The target was a helix-turn-helix transcriptional regulator from Alphaproteobacteria.

Target sequence: MLGTELPEWRSRNRFTQDTLRMALGVKSRQTIITWEKSTEPLPRLVELALMTLERFPEERKVTTLATVHRTPIPASF

Starting antibody Fv, with heavy chain (HC) and light chain (LC) each numbered sequentially: VH: EVTLKESGPALVKPTQTLTLTCTFSGFSLSTNNIWAGWIRQPPGKALEWLANIYSKDKKDYNPSLKNRLTISKDTSKNQVVLTMTNMDPVDTATYYCARGKSSGLDVWGQGTMVTVSS VL: DIQMTQSPSSLSASVGDRVTITCLASEDVYLPLAWYQQKPGKAPKLLIYAADRLQSGVPSRFSGSGSGTDYTLTISSLQPEDFATYYCQQDTRPPQTFGGGTKVEIK

Co-folded model of the target and the binder:
């Protein structure tokens, strides 16, 4: 998925830039804005996260970052 | 200013096919963060979603009405078309088209009343 | 399909009253619940999206709250122009479904 394709995916899946950044655990909406301007493919890790949100609606539990008590899964093994 | 207007017949006989057209003004259907949808409302009753069409031509239909609905768009005319087959008196309703964004259905047409009777 | 149950189905209130409308989903709604206002003979108008976010141009007396299955629309000080029917909508799981509506009448 190219970054410029993210607005369509986000609209179809009912994410605003802000609710998507919260679901992904990203601190700033500006990160989403920057991705959406890119003609390059999204990072593979981001693509996997988007696929997860699409297939598993329960993973969309969107709150402010300050109210989420879950520790993010570490990126490295 | 963004506006939507529904057009089509006010009266349809049972078993006939309904065709409704929604004409958009003030934005392009090719915009990648919007979609178009159809919603109906029987007199005095709740809203019922019918179908959506997205900028990349993906379509979603209400499964309770599957095989009766077809949604399409013509970007050059800025139009979305809904076809509903085998009309029945229970399908009597006001039919709305609406524009969707991630925030929901932010612009609606005025609606068109469709009566299905002999 | 997710059933959306609104309560009350109707209410009467005076100008200036605080009005609360509830919407109960048959399953968890993980992403935004929307609220719409519909006046007689008119199309619905979006008020609240993402459960608690105010749509542009909507007066700040409208607010939304809730999570999981329980959602609330609040009008902090009812105005004469708020006389309408209000609908909740879930769009987390297809098909999109609306509540049965809450008719607000001014006493």
């Amino acid at each position: 998925m190219l970054g410029t394709e993210l607005p369509e995916w986000r609209s179809r899946n009912r994410f605003t830039q802000d609710t998507l950044r919260m679901a992904l655990g990203v601190k700033s909406r500006q990160t989403i804005i920057t991705w959406e301007k890119s003609t390059e493919p999204l990072p593979r890790l981001v693509e996997l996260a988007l696929m997860t949100l699409e297939r598993f609606p329960e993973e969309r539990k969107v709150t402010t970052l300050a109210t989420v008590h879950r520790t993010p899964i570490p990126a490295s093994f | 200013e963004v506006t939507l207007k529904e057009s089509g017949p006010a009266l349809v006989k049972p078993t006939q096919t309904l065709t409704l057209t929604c004409t958009f003004s003030g934005f392009s259907l090719s915009t990648n963060n919007i979609w178009a949808g159809w919603i109906r409302q029987p007199p005095g009753k709740a809203l019922e979603w019918l179908a959506n069409i997205y900028s990349k031509d993906k379509k979603d239909y209400n499964p309770s009405l599957k095989n009766r609905l077809t949604i399409s768009k013509d970007t050059s005319k800025n139009q979305v078309v809904l076809t509903m087959t085998n009309m029945d008196p229970v399908d009597t309703a006001t039919y709305y088209c609406a524009r969707g964004k991630s925030s929901g259905l932010d612009v609606w047409g005025q609606g068109t009343m469709v009566t299905v009777s002999s | 399909d997710i059933q959306m149950t609104q309560s009350p189905s109707s209410l009467s209130a005076s100008v200036g009253d605080r009005v609360t409308i509830t919407c109960l989903a048959s399953e968890d709604v993980y992403l935004p619940l929307a609220w719409y206002q519909q006046k007689p003979g008119k199309a619905p108008k979006l008020l609240i999206y993402a459960a608690d976010r105010l749509q542009s141009g909507v007066p700040s007396r409208f607010s939304g709250s809730g999570s999981g299955t329980d959602y609330t629309l609040t009008i902090s000080s009812l105005q004469p122009e708020d006389f309408a029917t209000y609908y909740c909508q879930q769009d987390t799981r297809p098909p999109q479904t609306f509540g049965g509506g809450t008719k607000v009448e001014i006493k």

All structures and outcomes below were computed predictions, and none was confirmed by experiment.

Design 1 changed W to D at HC position 35 of the starting baseline, where the tryptophan lay against target S11 and R14. The variant was predicted to bind far less avidly than the baseline. No reliable binding arrangement emerged, suggesting that a small carboxylate could not replace the broad indole surface, even beside an arginine.

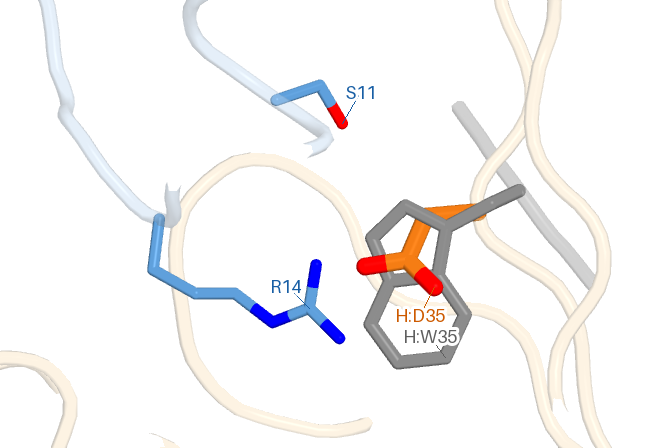
W (gray) to D (orange) at HC position 35, overlaid on the baseline pose, with target S11 and R14 (blue). Here and below, any dashes link polar atoms that lie close in one sampled model; the text goes by what most predictions agree on, which may be fewer bonds.

Design 2 combined S to A at HC position 102 with P to L at LC position 32. The serine had hydrogen-bonded to the backbone of target R10 and F15 and rested against R14, F15 and T16, while the proline only grazed R14. The prediction flagged a possible affinity gain, and both edits entered the baseline. HC A102 kept the packing without those hydrogen bonds, and LC L32 packed against target R14 and R60. Elsewhere, LC D28 gained a salt bridge to target K61, and LC R53 met target T19. Leucine may have filled space that proline left open, but neither edit was tested alone.

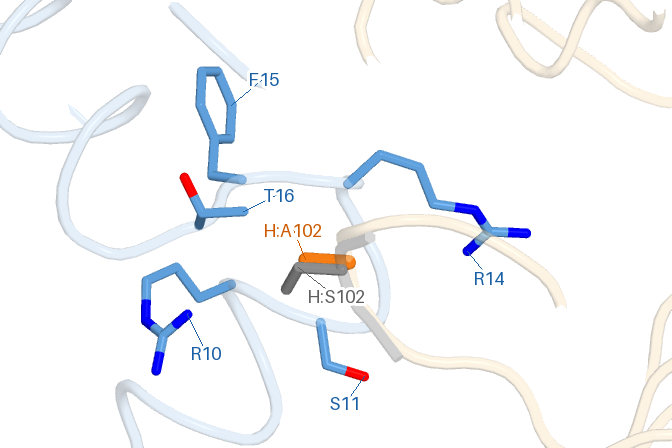
S to A at HC position 102, with target R10, S11, R14, F15 and T16.

Design 3 changed D to E at LC position 91, whose aspartate touched target R14 and formed a salt bridge with it. Under this edit, predicted binding was essentially unaffected, and the aspartate stayed. Glutamate made the same contacts, so the charge probably mattered more than side-chain length.

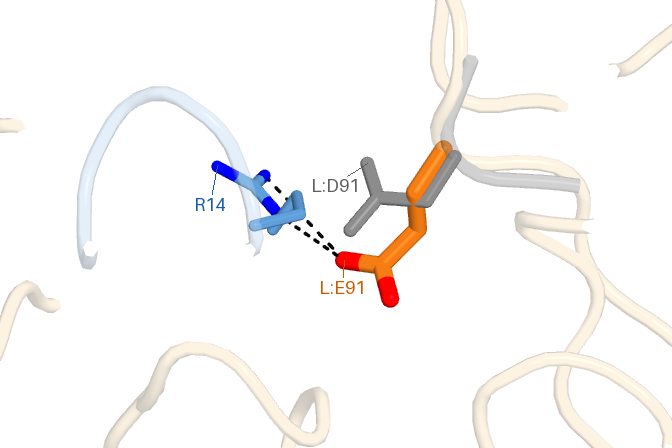
D to E at LC position 91, with target R14.

Design 4 changed W to I at HC position 35, replacing the ring beside target S11 and R14. The variant's modelled affinity decreased sharply. It could not be placed on the target with confidence, which implied that hydrophobicity without a large, flat ring was insufficient here.

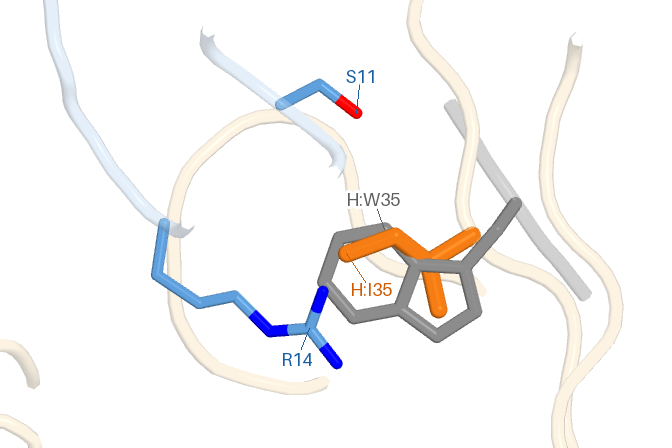
W to I at HC position 35, overlaid on the baseline pose, with target S11 and R14.

Design 5 changed N to M at HC position 32. The asparagine had hydrogen-bonded to the backbone of target T4, touched P7 and shared a main-chain hydrogen bond with E8. Predicted association was on par with the baseline, and the edit was not kept. Methionine retained the main-chain bond and leaned on target E8, but the T4 and P7 contacts disappeared, as did the bond from HC N33 to target S11. The new packing may have offset those losses.

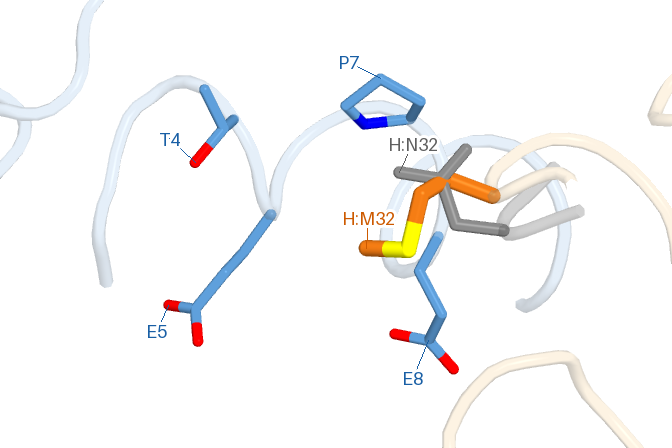
N to M at HC position 32, with target T4, E5, P7 and E8.

Design 6 changed N to Y at HC position 33, where asparagine rested on target P7 and hydrogen-bonded through its own backbone to target S11. This variant was expected to bind more avidly and became the baseline. Tyrosine had the same partners, so the contacts alone did not explain the gain. Aromatic rings often stack well on proline, which may have helped.

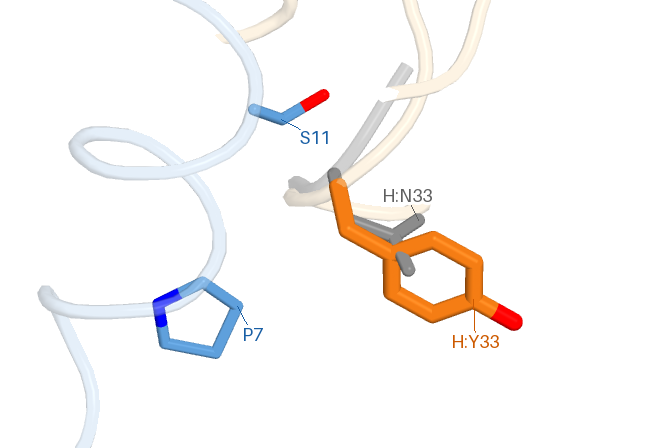
N to Y at HC position 33, with target P7 and S11.

Design 7 changed Y to L at HC position 33, removing the ring from target P7. The prediction signalled a possible large affinity loss. No dependable pose was found, perhaps because a branched aliphatic side chain offered the proline no flat face.

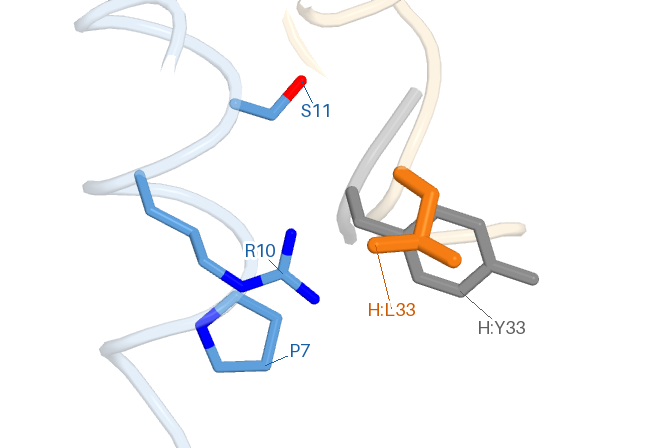
Y to L at HC position 33, with target P7, R10 and S11.

Design 8 paired Y to F at HC position 33 with D to F at LC position 91. The tyrosine had contacted target P7 and S11, and the aspartate had paired with target R14. With these edits, computed binding was far worse, and the binder's placement was uncertain. Removing the arginine's countercharge was a plausible cause, although this design could not separate the edits.

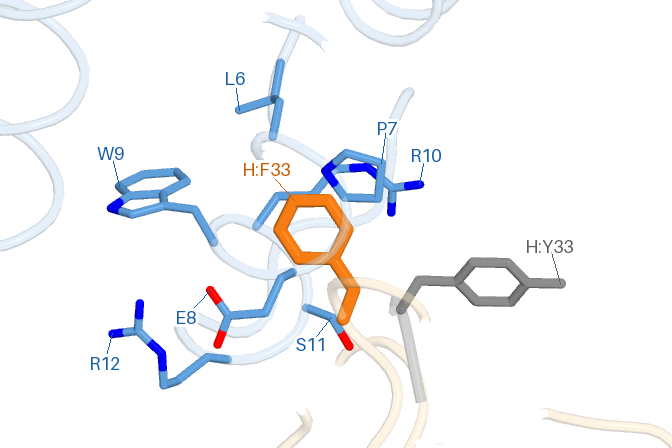
Y to F at HC position 33, overlaid on the baseline pose, with target L6 through R12.

Design 9 made only the Y to F edit at HC position 33, beside target P7 and S11. Predicted affinity decreased. Phenylalanine preserved both contacts, so the tyrosine hydroxyl apparently contributed something they did not reveal. The loss was milder than in design 8, suggesting that the LC edit had done additional harm there.

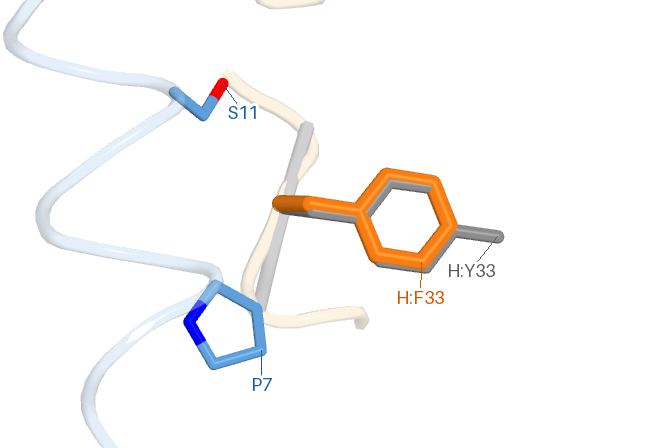
Y to F at HC position 33, with target P7 and S11.

Design 10 changed L to Y at LC position 32, where leucine sat against target R14 and R60. Modelled association was disfavored relative to the baseline. Tyrosine kept both contacts and even added a hydrogen bond to the R60 backbone, leaving the loss unexplained. Its larger, rigid ring may have fitted less comfortably against the arginines.

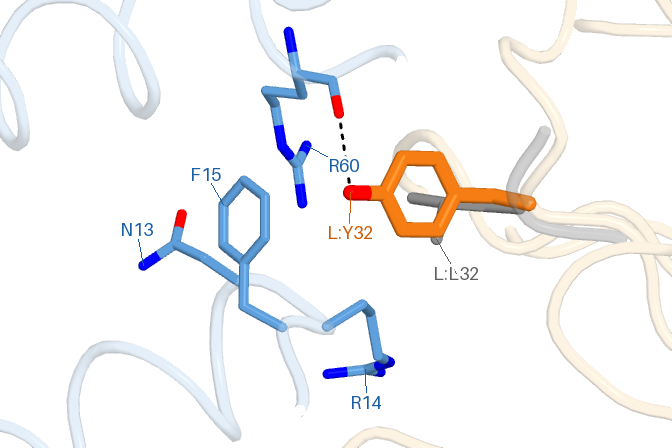
L to Y at LC position 32, with target N13, R14, F15 and R60.

Design 11 combined D to K at LC position 28 with L to I at LC position 32. The aspartate had formed a salt bridge with target K61, and the leucine had touched target R14 and R60. The variant was predicted to bind less avidly than the baseline. LC I32 still reached both arginines, whereas LC K28 found no consistent partner. Swapping an attraction for a like charge could account for the decline, though isoleucine's shape might also have contributed.

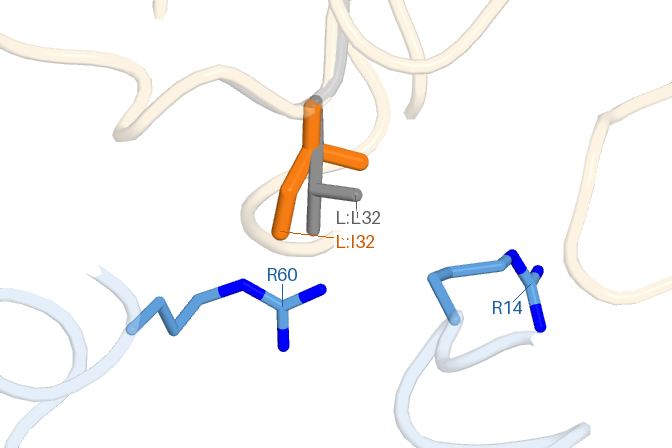
L to I at LC position 32, with the baseline overlaid on the new pose beside target R14 and R60.

Design 12 changed A to I at HC position 102, where alanine nestled against the target loop of R14, F15 and T16. The prediction pointed to a possible steep loss of affinity. The binder shifted, with isoleucine touching target T16 and F77 and making a backbone hydrogen bond to R14. HC Y33 left target P7 for F77, HC N32 lost its bond to target T4, and HC K56 lost a salt bridge to target E5. The site probably had too little room for a bulky, branched residue.

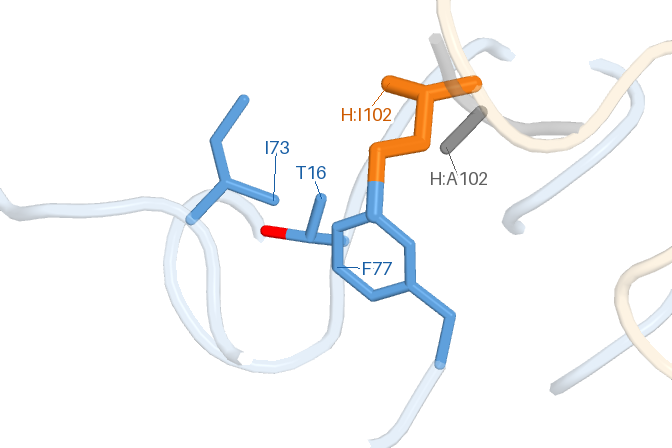
A to I at HC position 102, with the baseline overlaid on the new pose beside target T16, I73 and F77.

Design 13 changed Y to W at HC position 54, whose tyrosine lay along target R12 and hydrogen-bonded to R14. Under this edit, predicted binding was much worse. Tryptophan contacted target S11 and R12 but lacked the R14 bond, and the salt bridge from HC K56 to target E5 disappeared. Extra ring area seemed a poor substitute for a well-placed hydroxyl.

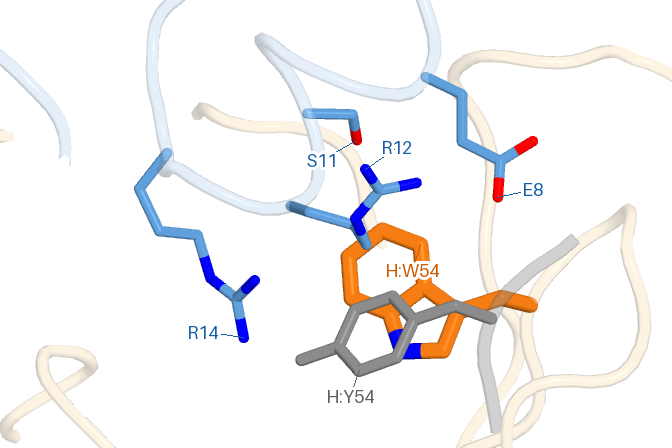
Y to W at HC position 54, with target E8, S11, R12 and R14.

Design 14 changed W to E at HC position 35, where the indole covered target S11 and R14. Computed affinity fell greatly, and no trustworthy pose resulted. As with aspartate and isoleucine, the likely reason was the missing aromatic surface, which a longer acid could not restore.

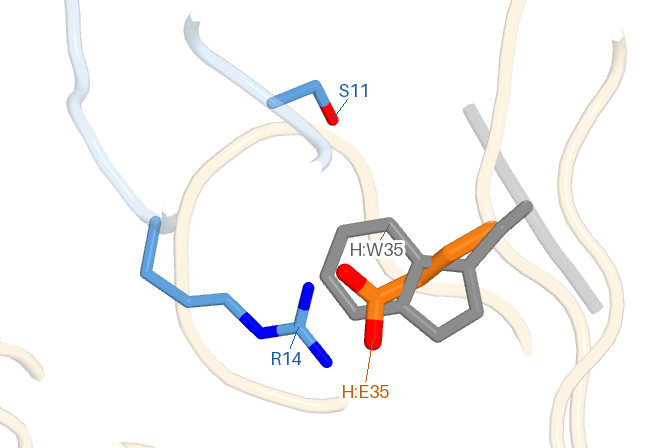
W to E at HC position 35, overlaid on the baseline pose, with target S11 and R14.

Design 15 changed S to E at HC position 103, where serine only brushed target T16. Predicted association was favored over the baseline, and the edit was carried forward. Glutamate packed against T16, while HC N32 moved its packing from target P7 to E8. The glutamate formed no salt bridge, so its greater reach may have supplied the benefit.

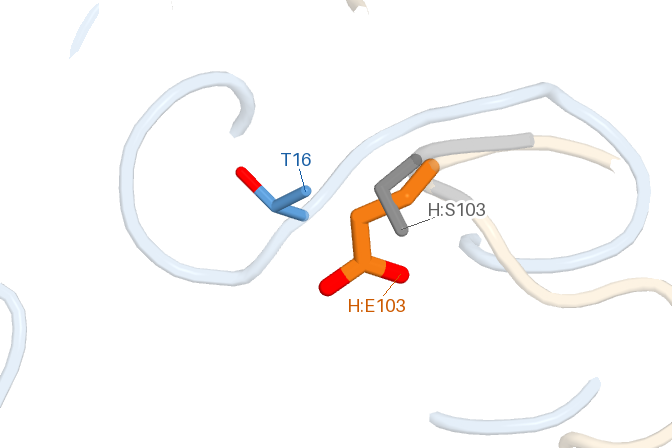
S to E at HC position 103, with target T16.

Design 16 changed Y to W at LC position 30, where tyrosine rested on target P57 and E58. The variant was expected to bind far less avidly than the baseline. The binder moved, leaving tryptophan in only glancing contact with target T16, T19 and K61. HC Y33 slid from target P7 to T4 and E5, and HC N32 lost its hold on target T4 and E8. The larger ring probably could not occupy the tyrosine's place.

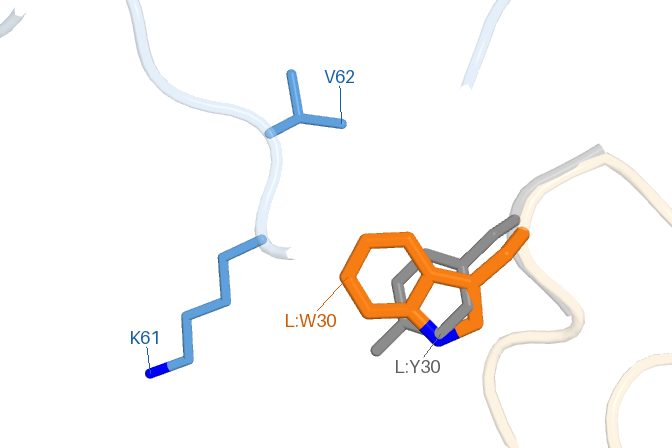
Y to W at LC position 30, with the baseline overlaid on the new pose beside target K61 and V62.

Design 15 was the best of the series, with a confidently modelled interface and far better predicted binding than the start. It carried N to Y at HC position 33, S to A at HC position 102, S to E at HC position 103 and P to L at LC position 32.

Final sequence: VH: EVTLKESGPALVKPTQTLTLTCTFSGFSLSTNYIWAGWIRQPPGKALEWLANIYSKDKKDYNPSLKNRLTISKDTSKNQVVLTMTNMDPVDTATYYCARGKAEGLDVWGQGTMVTVSS VL: DIQMTQSPSSLSASVGDRVTITCLASEDVYLLLAWYQQKPGKAPKLLIYAADRLQSGVPSRFSGSGSGTDYTLTISSLQPEDFATYYCQQDTRPPQTFGGGTKVEIK

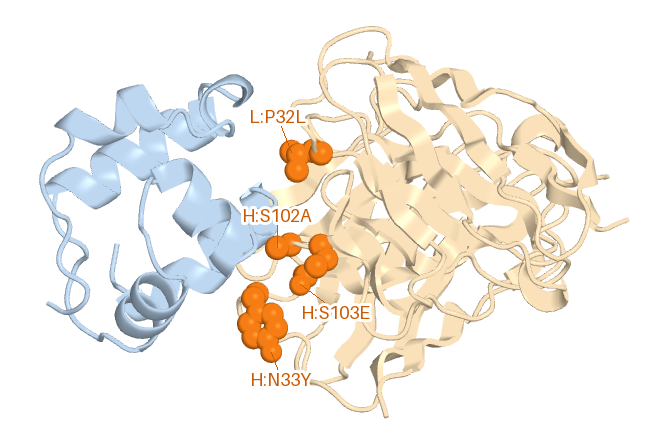
The final complex, with the target pale blue, the binder pale orange and the side chains that differ from the start as orange spheres.

Overall, the predictions favored a binder that surrounded target R14 with complementary side chains: tryptophan at HC 35, a hydrogen-bonding tyrosine at HC 54 and either acid at LC 91. Leucine at LC 32 and a small alanine at HC 102, which arrived together, completed that enclosure. Farther out, they favored tyrosine at HC 33 against target P7, glutamate at HC 103 against target T16, tyrosine at LC 30 against target P57 and E58, and probably an acid at LC 28 facing target K61. HC 32 tolerated either asparagine or methionine.

The predictions disfavored replacing the rings at HC 33 or HC 35 with nonaromatic side chains, giving up the tyrosine hydroxyl at HC 33 and, less certainly, removing the acids at LC 28 or LC 91. They also disfavored added bulk where the fit already appeared close, namely isoleucine at HC 102, tyrosine at LC 32 and tryptophan at HC 54 or LC 30.